The target is a YlxR domain-containing protein, or possibly one domain of it. The site in play spans short strands, neighbouring loops and part of a helix, and the binder is a nanobody with three binding loops, CDR1 to CDR3. All structures and outcomes here are computed predictions, with no measured affinities behind them.

Target sequence: MEPVRTCVGCRARAPRSALLRVVSIDSILVPDERATMPGRGAWVHKTPACVDTALRRRAFVRALRVSGPLDAQTLENRLNGYGNKVNGSK

Starting nanobody: QVQLVESGGGLVQAGGSLRLSCAASGFTYIVLLTGWYRQAPGKEREFVAAISSRGGITYYADSVKGRFTISRDNAKNTVYLQMNSLKPEDTAVYYCAVIELNTGPPNVLYEYWGQGTQVTVSS

Numbering runs sequentially along each chain and follows no antibody scheme. Mutations are always in the binder, and the residues they touch are always the target's.

## Trial 1: Positions 53 and 57

Problem: CDR2's Ser53 and Ile57 both graze the target's Asp26. Is mutating serine 53 to tryptophan and isoleucine 57 to serine neutral for predicted binding?

Solution: Yes, so the starting design stays. Both replacements still only graze Asp26, suggesting that these positions tolerate very different sizes.

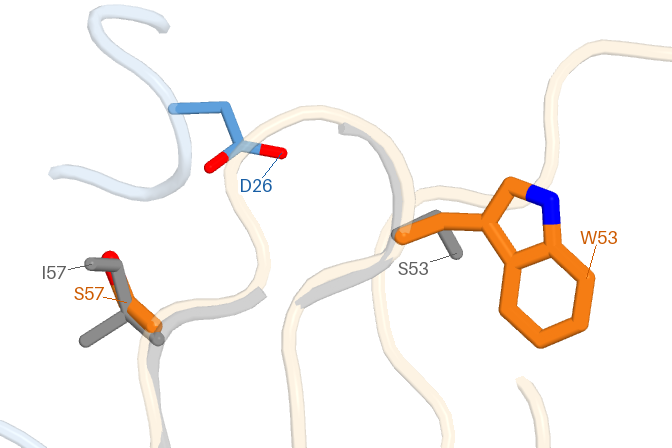
Serine 53 to tryptophan and isoleucine 57 to serine near Asp26, with old side chains gray, new ones orange and target residues blue. In every panel, a dashed line is a polar contact in that particular model; the text follows the consensus of the predictions, so the two can differ.

## Trial 2: Positions 54 and 101

Problem: CDR2's Arg54 rests against the target's Asp26 and makes a backbone hydrogen bond to it; CDR3's Leu101 lies against Thr74. Imagine mutating arginine 54 to lysine and leucine 101 to serine. How does predicted affinity compare?

Solution: It is roughly unchanged, and neither is kept. Lysine, also long and positive, preserves both contacts. Ser101 only brushes Thr74, but the binder's Asn107 now meets that residue, perhaps compensating.

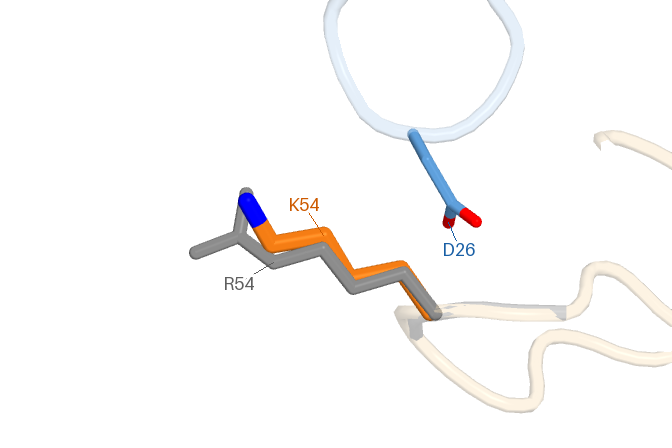
Arginine 54 to lysine beside the target's Asp26.

## Trial 3: Positions 33 and 110

Problem: CDR1's Leu33 nestles against the target's Ile25 and Pro38, while CDR3's Tyr110 has no lasting partner. True or false: leucine 33 to phenylalanine with tyrosine 110 to phenylalanine weakens predicted binding.

Solution: True, so both are dropped. Phe33 keeps both partners and adds Met37, while Phe110 stays unengaged. The contacts do not explain the loss.

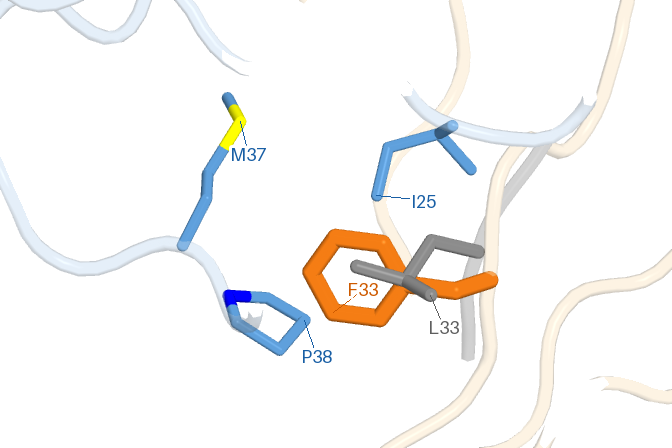
Leucine 33 to phenylalanine among the target's Ile25, Met37 and Pro38.

## Trial 4: Positions 33 and 112

Problem: Leu33 touches the target's Ile25 and Pro38; CDR3's Tyr112 makes no stable contact. Would leucine 33 to arginine with tyrosine 112 to asparagine be a step backward?

Solution: Yes, predicted binding worsens sharply, and the pair is discarded. No reliable bound arrangement emerges. A charge in this nonpolar patch is a plausible cause, though Asn112 may contribute.

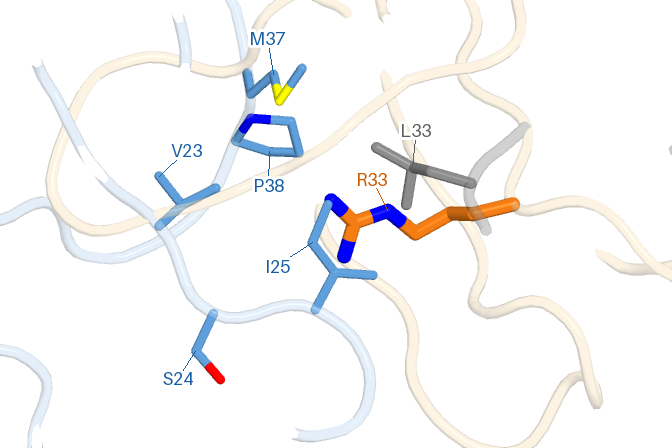
Leucine 33 to arginine, overlaid on the earlier design's pose, near the target's Ile25, Met37 and Pro38.

## Trial 5: Positions 55 and 107

Problem: CDR2's Gly55 makes a backbone hydrogen bond to the target's Asp26, and CDR3's Asn107 leans on Gln73. Are glycine 55 to arginine and asparagine 107 to glycine together neutral?

Solution: No, they are predicted to help, and this becomes the best design so far. Arg55 keeps the bond and also lies against Asp26, whose negative charge may suit it. Gly107 skims Pro31, Thr74, Asn77 and Arg78, and the binder's Leu101 gains Ile28. Either mutation could be responsible.

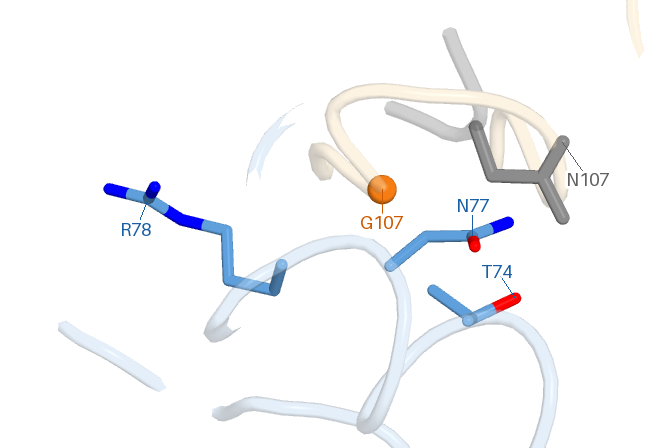
Asparagine 107 to glycine near the target's Thr74, Asn77 and Arg78, with the old binder overlaid on the new pose.

## Trial 6: Positions 32 and 53

Problem: CDR1's Leu32 sits against the target's Ile25 and Val30, and Ser53 grazes Asp26. Imagine leucine 32 to tyrosine with serine 53 to arginine. How does affinity compare with the best design so far?

Solution: It is predicted to be lower, so neither stays. Tyr32 loses both nonpolar partners, and Arg53 merely grazes Asp26. An aromatic ring may fit poorly where leucine sits.

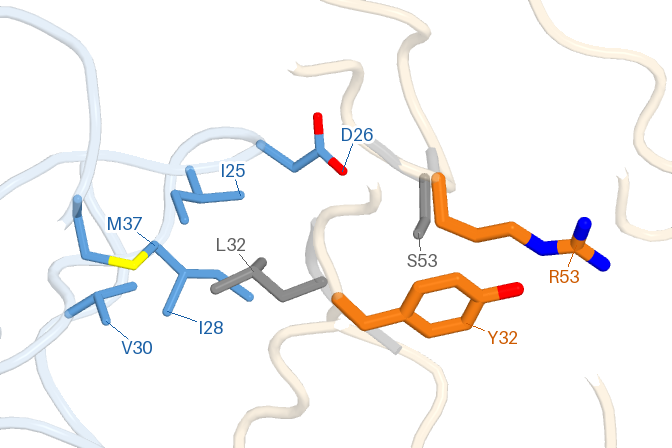
Leucine 32 to tyrosine and serine 53 to arginine near the target's Ile25, Asp26 and Val30.

## Trial 7: Positions 103 and 105

Problem: In CDR3, Thr103 makes a backbone hydrogen bond to the target's Asn77, which Pro105 also touches. True or false: threonine 103 to serine with proline 105 to valine weakens binding.

Solution: False; predicted binding barely shifts, and the pair is set aside. Both contacts fade to light touches, suggesting that neither is essential.

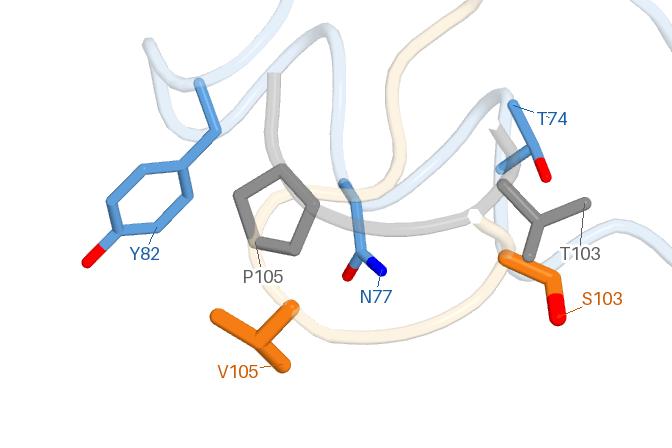
Threonine 103 to serine and proline 105 to valine near the target's Thr74, Asn77 and Tyr82.

## Trial 8: Positions 99 and 111

Problem: In CDR3, Ile99 brushes the target's Met37, and Glu111 brushes Arg34 and Thr36. Would isoleucine 99 to proline with glutamate 111 to tyrosine set the binder back?

Solution: Yes, a long way in the prediction, so both go. The binder repositions, and its Leu101 leaves Ile28 and Thr74. Proline may distort the loop's base, while tyrosine removes a negative charge near Arg34.

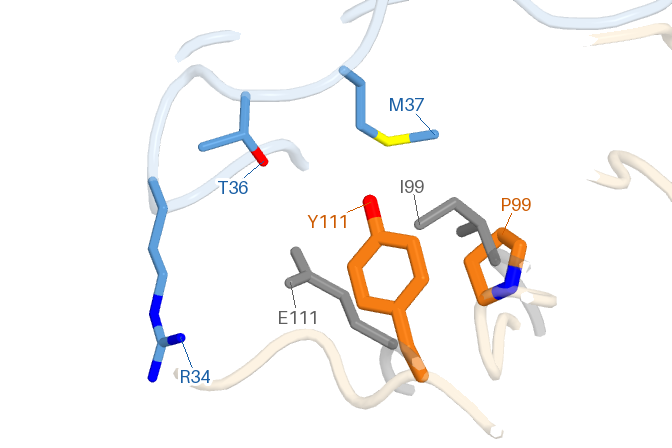
Isoleucine 99 to proline and glutamate 111 to tyrosine near the target's Arg34, Thr36 and Met37.

## Trial 9: Positions 32 and 105

Problem: Leu32 contacts the target's Ile25 and Val30, and Pro105 contacts Asn77. Does leucine 32 to tryptophan with proline 105 to alanine leave binding unchanged?

Solution: No, the predicted loss is large, and both are rejected. Trp32 adds Ile28, Met37 and a hydrogen bond to Ile25's backbone, while Ala105 loses Asn77. Despite its extra contacts, the ring may crowd this patch, or alanine may loosen CDR3.

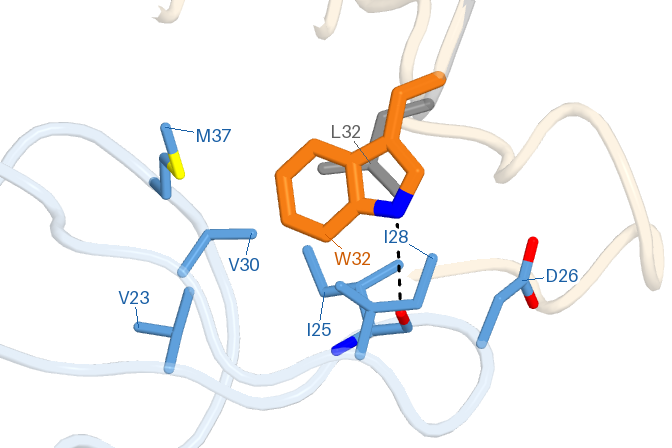
Leucine 32 to tryptophan among the target's Ile25, Ile28, Val30 and Met37.

## Trial 10: Positions 104 and 109

Problem: In CDR3, Gly104 skims the target's Asn77, and Leu109 rests on Val30. Picture a variant with glycine 104 to serine and leucine 109 to glycine. How does its affinity compare?

Solution: Predicted affinity falls, so it is dropped. Neither new residue holds a contact. Losing leucine's nonpolar surface is a likely cost, though serine could also alter the loop.

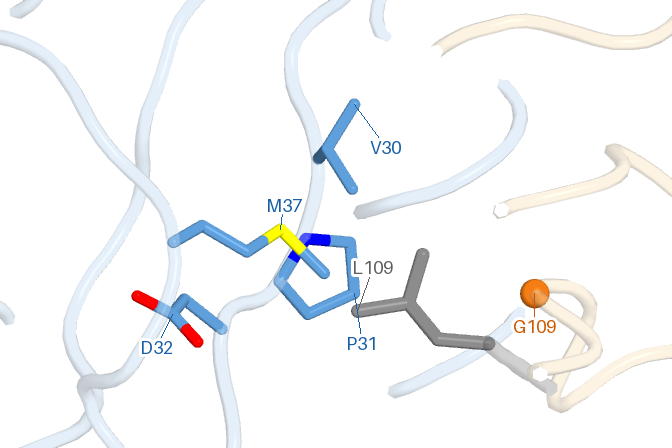
Leucine 109 to glycine near the target's Val30, Pro31 and Met37.

## Trial 11: Positions 107 and 108

Problem: Gly107 lightly touches the target's Pro31, Thr74, Asn77 and Arg78; its neighbour Val108 has no regular partner. True or false: glycine 107 to asparagine with valine 108 to isoleucine weakens binding.

Solution: False; the prediction hardly moves, and neither is adopted. Asn107 meets Thr74 and hydrogen-bonds to Asn77, while Ile108 remains free. This hints that Arg55 matters more than Gly107 in trial 5, without isolating it.

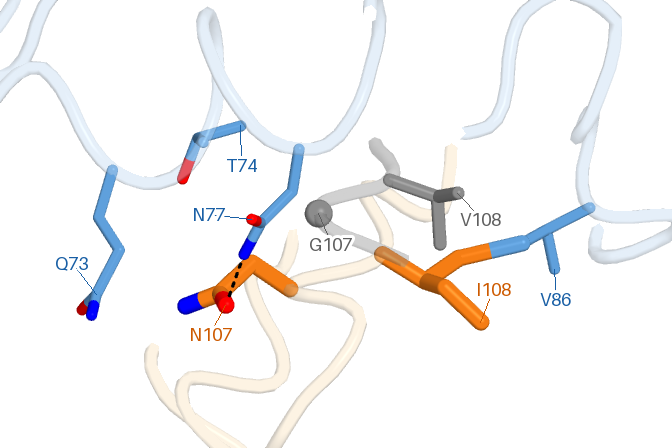
Glycine 107 to asparagine and valine 108 to isoleucine near the target's Thr74 and Asn77, with the old binder overlaid on the new pose.

## Trial 12: Positions 52 and 103

Problem: CDR2's Ser52 hydrogen-bonds to the target's Asp26, and Thr103 makes a backbone hydrogen bond to Asn77. Would serine 52 to asparagine with threonine 103 to valine be a step backward?

Solution: Yes, a large predicted one, so neither survives. Asn52 keeps its bond, but Val103 loses contact, the binder shifts, and its Arg54 loses the backbone bond to Asp26. The longer asparagine may displace CDR2, or position 103 may prefer a hydroxyl.

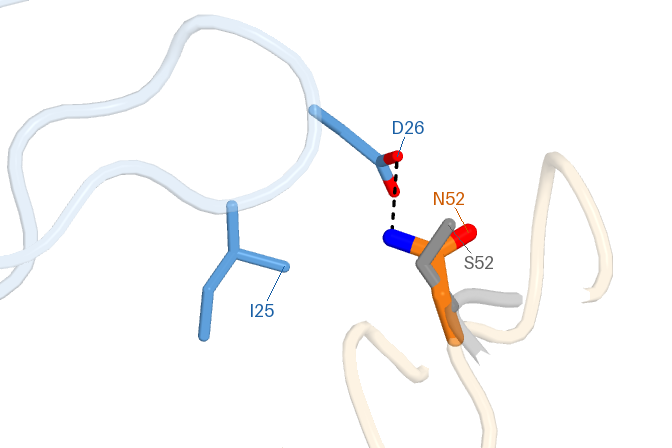
Serine 52 to asparagine beside the target's Ile25 and Asp26.

## Trial 13: Positions 101 and 103

Problem: Leu101 lies against the target's Ile28 and Thr74, and Thr103 has its backbone bond to Asn77. Is leucine 101 to tryptophan with threonine 103 to serine a neutral change?

Solution: No, predicted binding improves, making this the best design so far. The binder resettles, with Trp101 spanning Ile28 and Asp71 and hydrogen-bonding to Thr74. Ser103 and Gly107 make backbone bonds to Gln73. Tryptophan's broad ring and NH donor plausibly suit this mixed surface, though serine may share the credit.

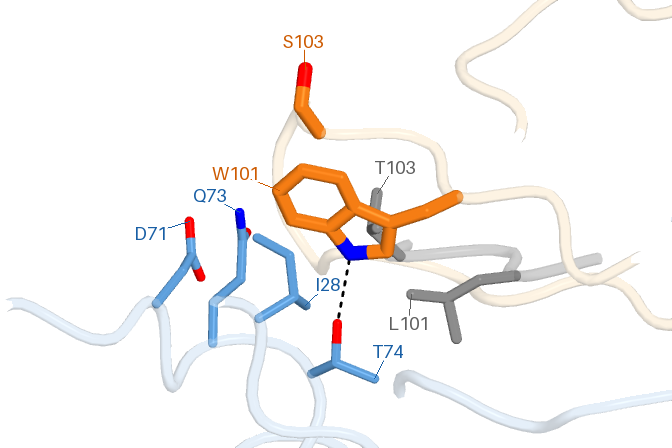
Leucine 101 to tryptophan and threonine 103 to serine near the target's Ile28, Asp71, Gln73 and Thr74.

## Trial 14: Positions 33 and 100

Problem: Leu33 still touches the target's Ile25 and Pro38, while CDR3's Glu100 has no lasting partner. Imagine leucine 33 to arginine with glutamate 100 to phenylalanine. What happens to affinity?

Solution: It is predicted to be far lower, and the pair is discarded. As in trial 4, no dependable complex emerges. Arg33 is common to both, strengthening the inference that charge suits this patch poorly.

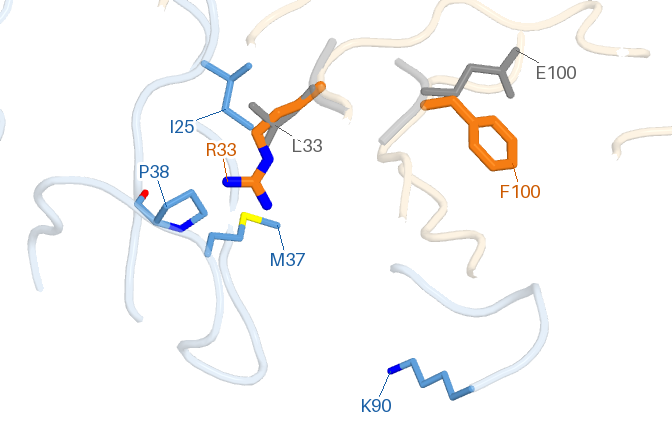
Leucine 33 to arginine and glutamate 100 to phenylalanine, with the target's Ile25, Met37, Pro38 and Lys90.

## Trial 15: Positions 53 and 106

Problem: Ser53 now makes a backbone hydrogen bond to the target's Asp26. CDR3's Pro106 makes one to Asn77 and rests against Asn77 and Tyr82. True or false: serine 53 to glycine with proline 106 to glycine weakens binding.

Solution: False; predicted binding holds level, and neither is kept. Both bonds persist, and Gly106 adds one to Gln73 while losing proline's packing. The backbone probably does most of the work here.

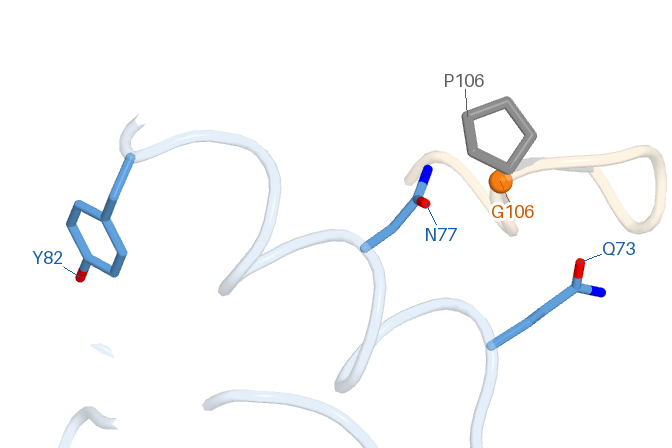
Proline 106 to glycine near the target's Gln73, Asn77 and Tyr82.

## Trial 16: Positions 110 and 112

Problem: Tyr110 has no stable contact, and Tyr112 now lies against the target's Gly88. Would tyrosine 110 to methionine with tyrosine 112 to arginine set the binder back?

Solution: Yes, predicted binding drops steeply, so both go. Neither replacement engages the target, and the binder's Trp101 loses Asp71 and its hydrogen bond to Thr74. The tyrosines may help hold CDR3 in shape.

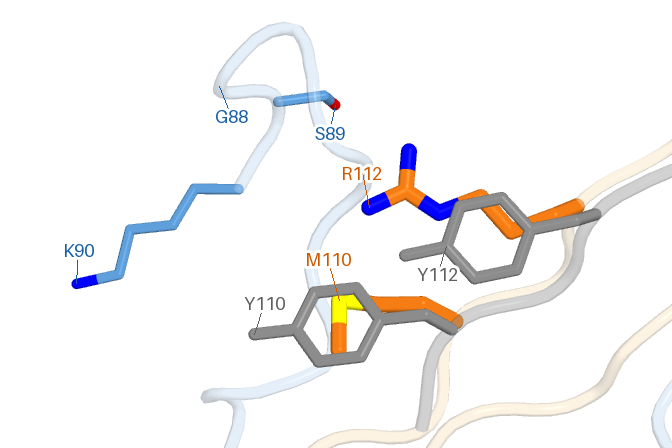
Tyrosine 110 to methionine and tyrosine 112 to arginine near the target's Gly88, Ser89 and Lys90.

## Trial 17: Positions 59 and 104

Problem: CDR2's Tyr59 covers the target's Pro38 and Gly39, and Gly104 skims Gln73. Is tyrosine 59 to glycine with glycine 104 to arginine neutral?

Solution: No, it is predicted to be very detrimental and is rejected. Gly59 only grazes Pro38, and Arg104 still skims Gln73. Hydrogen bonds vanish from the binder's Tyr37 to Thr36 and from its Ser52 and Ser53 to Asp26. The tyrosine ring may anchor this side, though Arg104's effect is not separated.

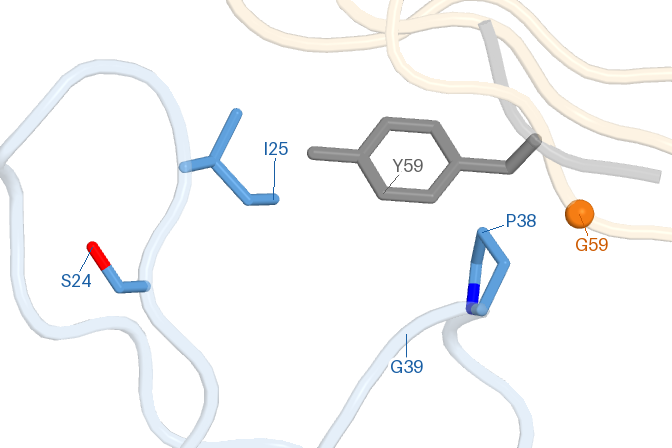
Tyrosine 59 to glycine near the target's Pro38 and Gly39.

## Trial 18: Positions 99 and 110

Problem: Ile99 brushes the target's Met37, while Tyr110 remains unengaged. Imagine isoleucine 99 to alanine with tyrosine 110 to phenylalanine. How does affinity compare with the best design so far?

Solution: It is predicted to be much lower, so neither is retained. Neither new residue holds a contact, and the binder moves, its Leu32 leaving Ile28 and its Trp101 leaving Asp71. These positions may support CDR3's shape.

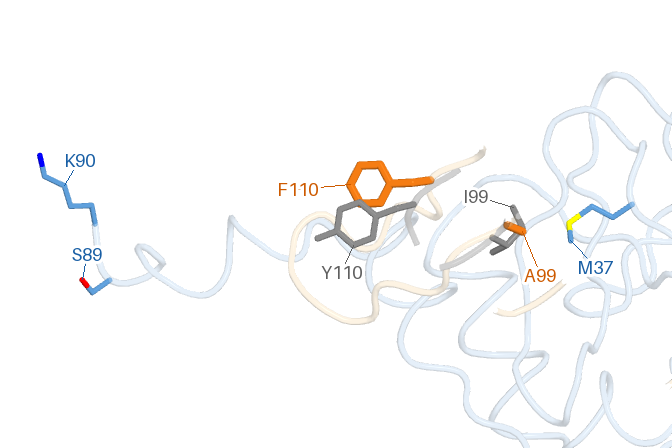
Isoleucine 99 to alanine and tyrosine 110 to phenylalanine near the target's Met37, Ser89 and Lys90.

## What the predictions favor

The overall best comes from trial 13 and carries Arg55, Trp101, Ser103 and Gly107. It is predicted to bind far better than the start, with a confidently modelled interface.

Final nanobody: QVQLVESGGGLVQAGGSLRLSCAASGFTYIVLLTGWYRQAPGKEREFVAAISSRRGITYYADSVKGRFTISRDNAKNTVYLQMNSLKPEDTAVYYCAVIEWNSGPPGVLYEYWGQGTQVTVSS

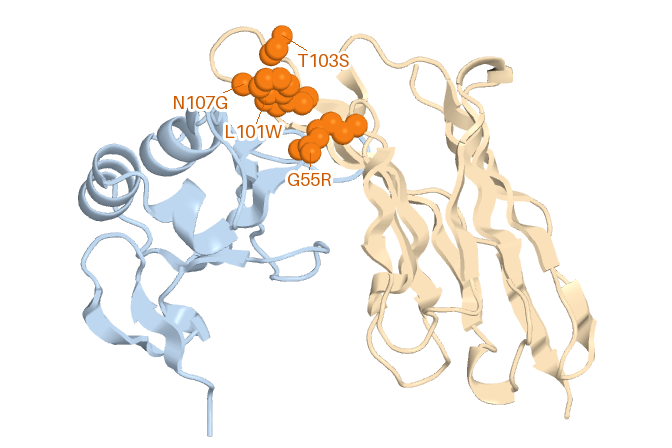
The final complex, with the target pale blue, the binder pale orange and side chains that differ from the start as orange spheres.

Because mutations come in pairs, individual preferences are inferences. The predictions favor surrounding the target's Asp26 with CDR2 hydrogen bonds, using a small serine at 52 and positive side chains at 54 and 55. The target's Ile25, Ile28 and Pro38 suit nonpolar cover from the binder's Leu32, Leu33, Tyr59 and framework Phe47, with framework Tyr37 bonding to the backbone of Thr36.

In CDR3, they favor tryptophan at 101 and serine at 103 facing the target's Asp71 to Thr74 stretch, leucine at 109, and glutamate at 111 for a salt bridge with the target's Arg34. Binder positions 53, 57, 106 and 107 appear more forgiving. The predictions argue against aromatic rings at 32, charge or extra bulk at 33, stripping the side chains from 59 or 109, and replacing Ile99, Tyr110 or Tyr112, however little these three touch the target.